A nanobody against a bacterial acyl-ACP thioesterase domain

The surface this nanobody covers has three parts: a polar helix face, a largely hydrophobic stretch of β-strands, and a loop. It belongs to a bacterial acyl-ACP thioesterase N-terminal hotdog domain-containing protein. All structures and outcomes here are computed from predicted interfaces rather than measured.

Target sequence: MERFEKKILVCKDDLDDLQHVNNVRYVQWIQDISKEHWQNVAPKEMKTGILWVVKNHNIDYASSAVLGDTILIKTHIAATKGAISVRCVEMYNNKTNQLLVRSHTEWCLLNALTLKPIRISEAIKEVFVSK

Starting nanobody: QVQLVESGGGLVQAGGSLRLSCAASGRTSGITHMGWFRQAPGKEREFVAVVNVRTGRTDYAHSVKGRFTISRDNAKNTVYLQMNSLKPEDTAVYYCAVLSEIYDDIYKLYWGQGTQVTVSS

Numbering runs sequentially along each chain and follows no antibody scheme. The binder's CDR3 loop meets the helix and strands, while its H33, F37, V50 and L99 gather around target L115 in the loop. Every swap is made in the binder, on the best design so far.

Round 1 introduces L99F, I106L and Y107F, and predicted affinity is severely compromised. Beforehand, binder L99 lies against target L51 and L115, binder I106 against target Q31, K35 and W107, and binder Y107 against target L51. The variant cannot be placed reliably, so its contacts are unknown. All three swaps keep hydrophobic character, which suggests that shape also matters.

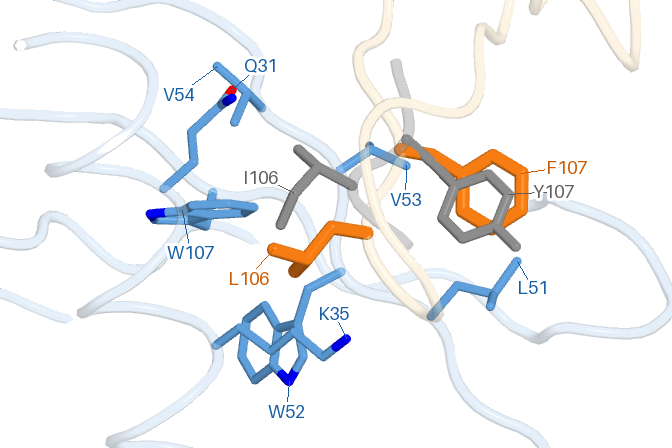
I106L and Y107F near target Q31, K35, L51 and W107, with old side chains gray, new ones orange and target residues blue. Here and below, any dashes link polar atoms that lie close in one sampled model; the text follows the consensus of the predictions, so the two can differ.

In round 2, the L99I and Y107Q variant is predicted to bind far worse than the starting design. Both original residues touch target L51, and no dependable complex emerges without them. Branching closer to the backbone at 99 and a polar amide at 107 may cover that leucine poorly.

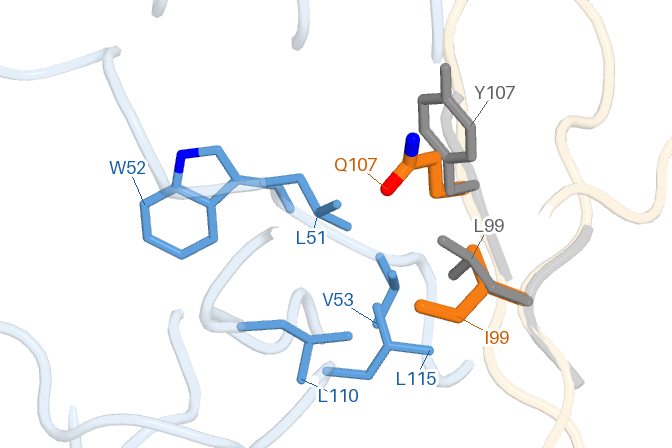
Y107Q and L99I overlaid on the earlier pose, near target L51 and L115.

With K108R and L109F in round 3, predicted engagement with the target fades sharply. Binder K108 only grazes target V53 and V54, and binder L109 grazes target V53, L110 and L115. The variant's position is uncertain, and such light contacts do not explain the loss.

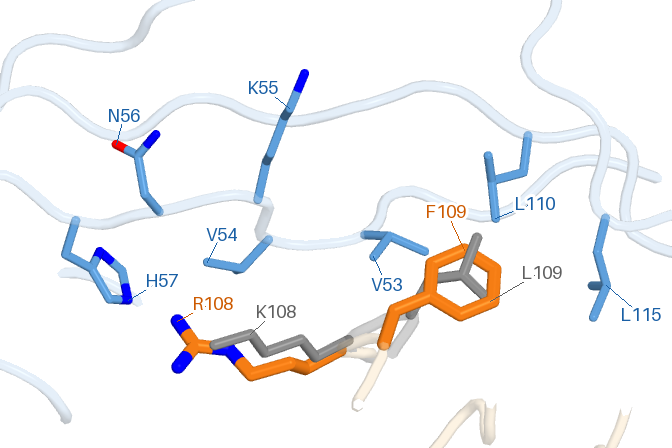
L109F and K108R near target V53, V54, L110 and L115.

Round 4 tries D105N and I106V, which the model says greatly impair recognition. Binder D105 only brushes target K35, whereas binder I106 nestles between the helix and target W107. With no trustworthy new structure, either the lost negative charge or the smaller hydrophobic side chain could be responsible.

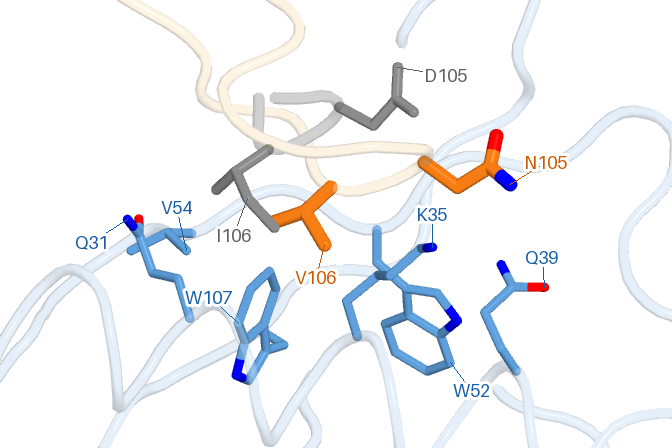
I106V and D105N near target Q31, K35 and W107.

In round 5, V50I, I106R and L109Y greatly weaken the modelled interface, leaving the binder without a clear placement. Binder V50 originally rests on target L115, which binder L109 also skims. Larger residues may crowd that leucine, and arginine at 106 would bring positive charge close to target K35.

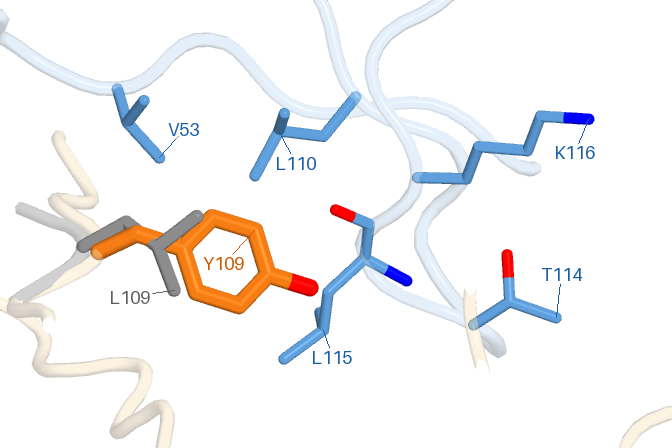
L109Y overlaid on the earlier pose, near target V53, L110 and L115.

If the binder takes I102T, Y103H and K108D, as in round 6, its complex is expected to form much less readily. Binder I102 and K108 make only glancing contacts, but binder Y103 lies on target Q28 and D32 and hydrogen-bonds to the latter. Histidine may fall short of that bond, though the new arrangement is unresolved.

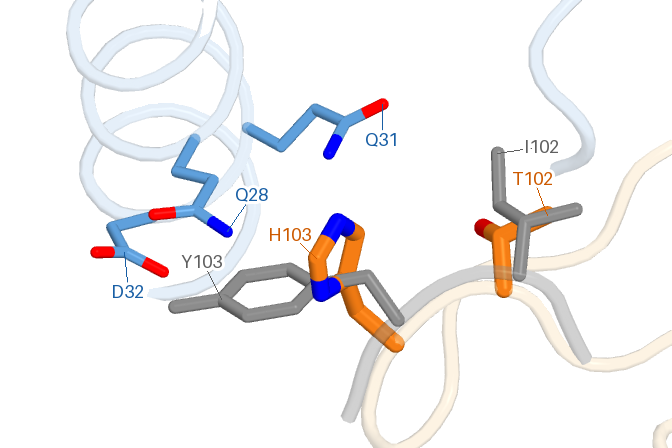
Y103H and I102T overlaid on the earlier pose, near target Q28, Q31 and D32.

Round 7 introduces I102Y and Y107E, giving a much lower predicted affinity. Binder I102 scarcely reaches target Q31, while binder Y107 covers target L51. No reliable pose results, plausibly because a carboxylate suits leucine poorly, though the added bulk at 102 could also contribute.

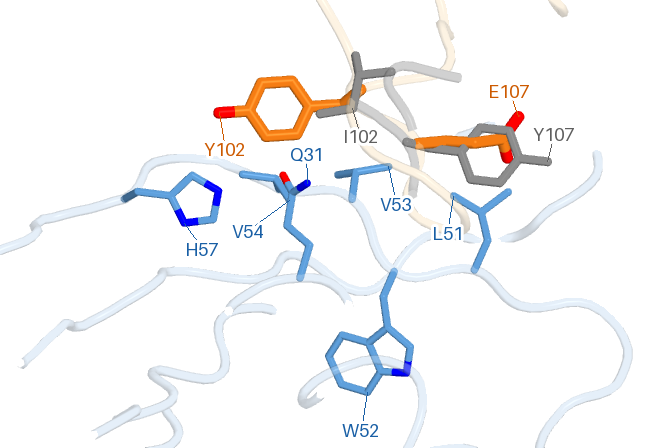
Y107E and I102Y overlaid on the earlier pose, near target Q31, L51 and V54.

In round 8, the D104E and Y107F variant is predicted to bind better than the starting design, and both swaps are carried forward. Binder E104 keeps the backbone hydrogen bond to target K35 but loses the salt bridge. Binder F107, like the tyrosine, rests on target L51 and bonds backbone to backbone with target V54. The salt bridge and hydroxyl thus seem dispensable, although the contacts do not explain the gain.

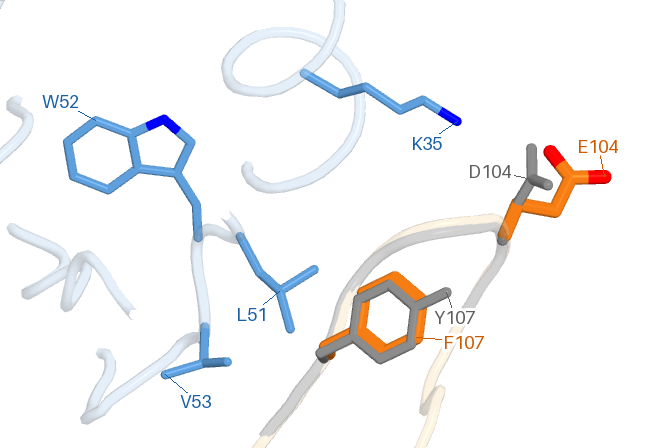
Y107F and D104E near target K35 and L51.

With Y103H and E104Y in round 9, modelled engagement drops steeply. The original pair holds the helix at target Q28, D32 and K35, and the variant finds no convincing placement. This second loss involving Y103H points toward a need for tyrosine at 103, but neither round tests that swap alone.

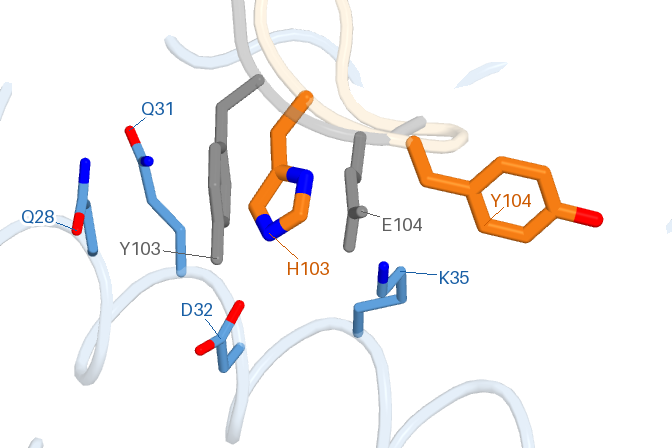
Y103H and E104Y overlaid on the earlier pose, near target Q28, D32 and K35.

Round 10 brings Y103K, I106R and L109G, which per the model badly impair recognition. Binder Y103 and I106 normally lie along the helix, with binder L109 at the fringe of the interface. The new contacts are unknown, but two positive side chains may be repelled by target K35, and glycine may loosen CDR3.

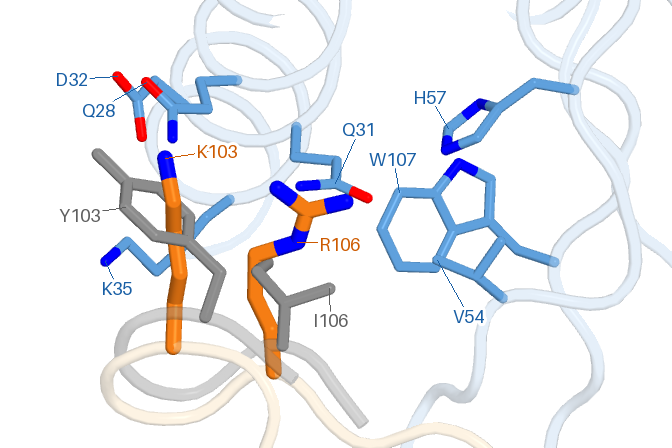
I106R and Y103K overlaid on the earlier pose, near target D32, K35 and W107.

In round 11, the model says H33K, E104P and F107Y greatly weaken the interface, and it offers no dependable pose. Beforehand, binder H33 touches target L115, binder F107 touches target L51, and binder E104 makes its backbone hydrogen bond to target K35. Proline restricts backbone geometry and might disturb that bond or the fold of CDR3.

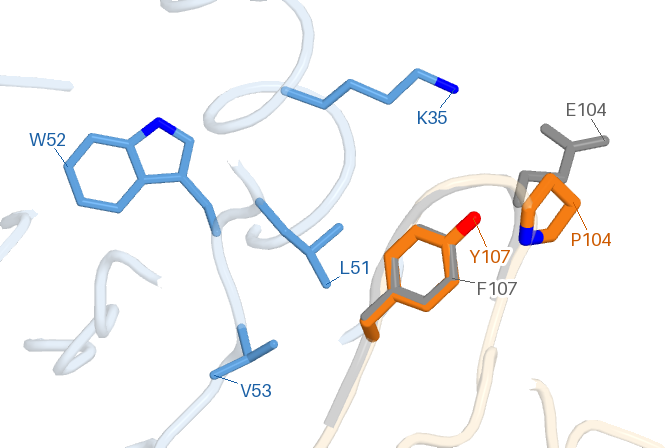
F107Y and E104P near target K35 and L51.

If the binder takes L99Y and I106Y, as in round 12, the complex is predicted to form far less readily. Binder L99 fits against target L51 and L115, and binder I106 against target Q31, K35 and W107. The variant's placement is unclear, but large rings with polar tips may not fit these spaces.

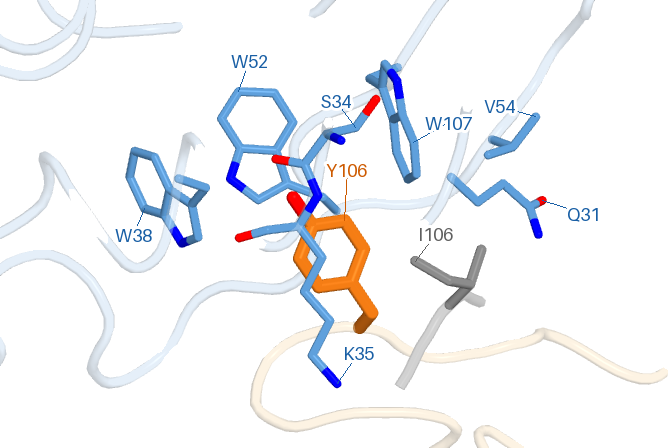
I106Y near target Q31, K35 and W107.

Round 13 introduces H33K, D59T and F107Y, and predicted affinity is greatly improved, so all three are kept. Binder K33 retains the contact with target L115 and adds a hydrogen bond to the backbone of target A112. Binder T59 settles against target L113, which the aspartate hardly reached. Binder Y107 makes the same contacts as phenylalanine. Elsewhere, binder Y103 gains contact with target Q31, and binder L109 with target L110.

Lysine's long reach suits a backbone carbonyl, and threonine's methyl group suits leucine, so a closer fit to the target loop is a reasonable explanation. Round 11 also contains H33K and F107Y, so the opposite outcomes trace to omitting the proline, adding T59, or both.

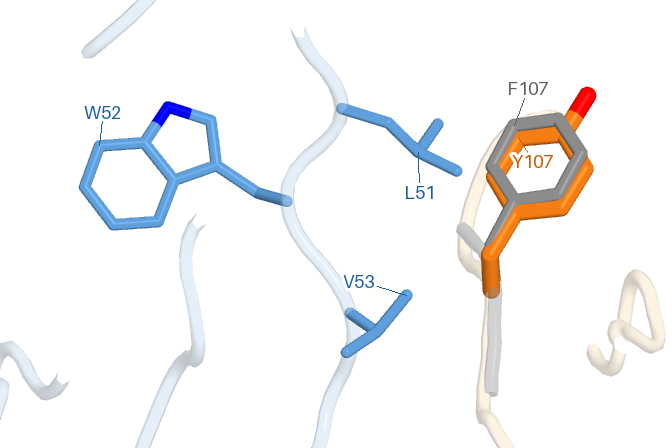
F107Y near target L51, W52 and V53.

In round 14, the E104N and K108R variant is predicted to bind better than the best design so far, and replaces it. Binder N104 preserves the backbone hydrogen bond to target K35, so a negative charge appears unnecessary there. Binder R108 still only skims target V53 and V54, and loses lysine's faint contact with target K55. These contacts leave the gain unexplained.

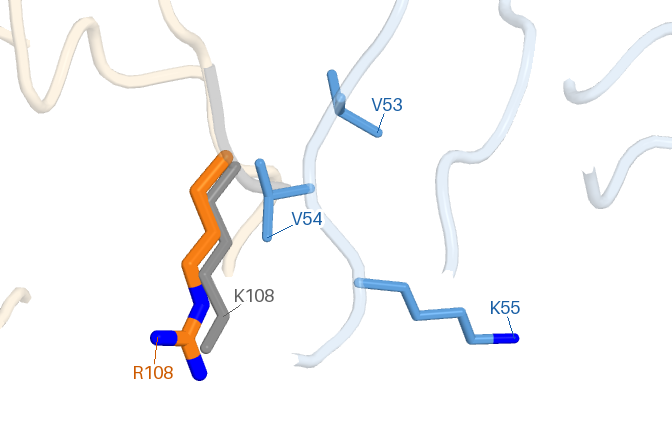
K108R near target V53, V54 and K55.

With Y107H and L109A in round 15, predicted engagement fades sharply, and neither swap is kept. Binder Y107 had covered target L51, while binder L109 lightly touched target V53, L110 and L115. No reliable complex is found, perhaps because both replacements offer the strands less hydrophobic surface.

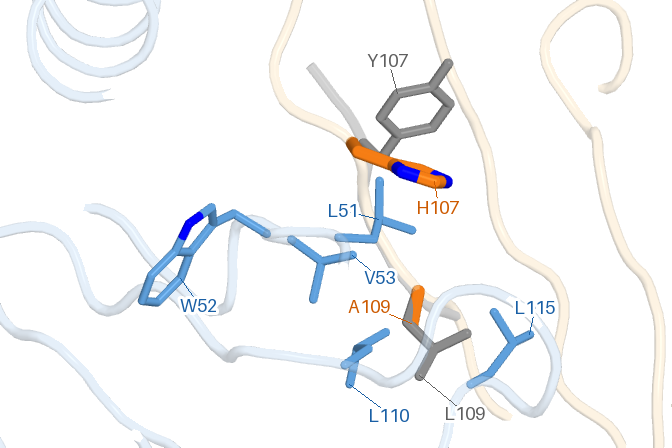
Y107H and L109A overlaid on the earlier pose, near target L51, V53 and L110.

The best design overall comes from round 14. It carries H33K, D59T, D104N and K108R, with Y107 restored, and is predicted to bind far better than the start through a confidently modelled interface.

Final nanobody: QVQLVESGGGLVQAGGSLRLSCAASGRTSGITKMGWFRQAPGKEREFVAVVNVRTGRTTYAHSVKGRFTISRDNAKNTVYLQMNSLKPEDTAVYYCAVLSEIYNDIYRLYWGQGTQVTVSS

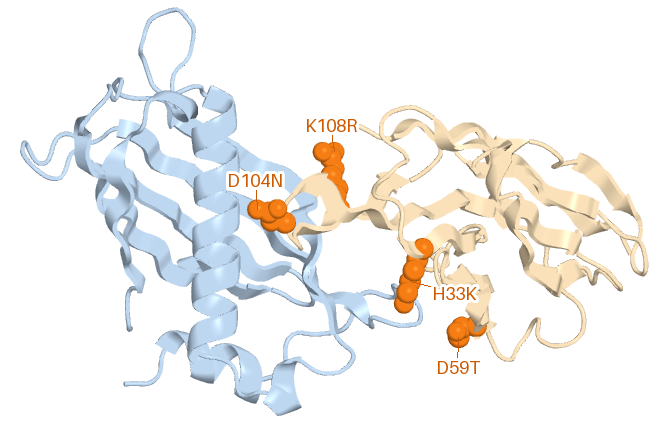
The whole final complex, with the target pale blue, the binder pale orange and side chains that differ from the start as orange spheres.

At the target loop, the predictions favor a hydrophobic cradle: binder F37, V50 and L99 around target L115, and binder F47 against target T114. They also favor binder K33, which reaches the backbone of target A112, together with binder T59, although its contact with target L113 is not prominent in the final model. Along the helix, they favor tyrosine at binder 103 to bond with target D32, and isoleucine at 106 beside target W107. Binder 104 holds target K35 through a backbone hydrogen bond whether it is aspartate, glutamate or asparagine. On the strands, binder 107 does best as tyrosine or phenylalanine, covering target L51 and pairing with the backbone of target V54.

The predictions disfavor proline or tyrosine at binder 104, glutamine, glutamate or histidine at 107, and every variant that alters binder L99, Y103, I106 or L109, even conservatively. Because the swaps always come in groups, these cautions describe combinations, and the cost of any single swap remains an inference.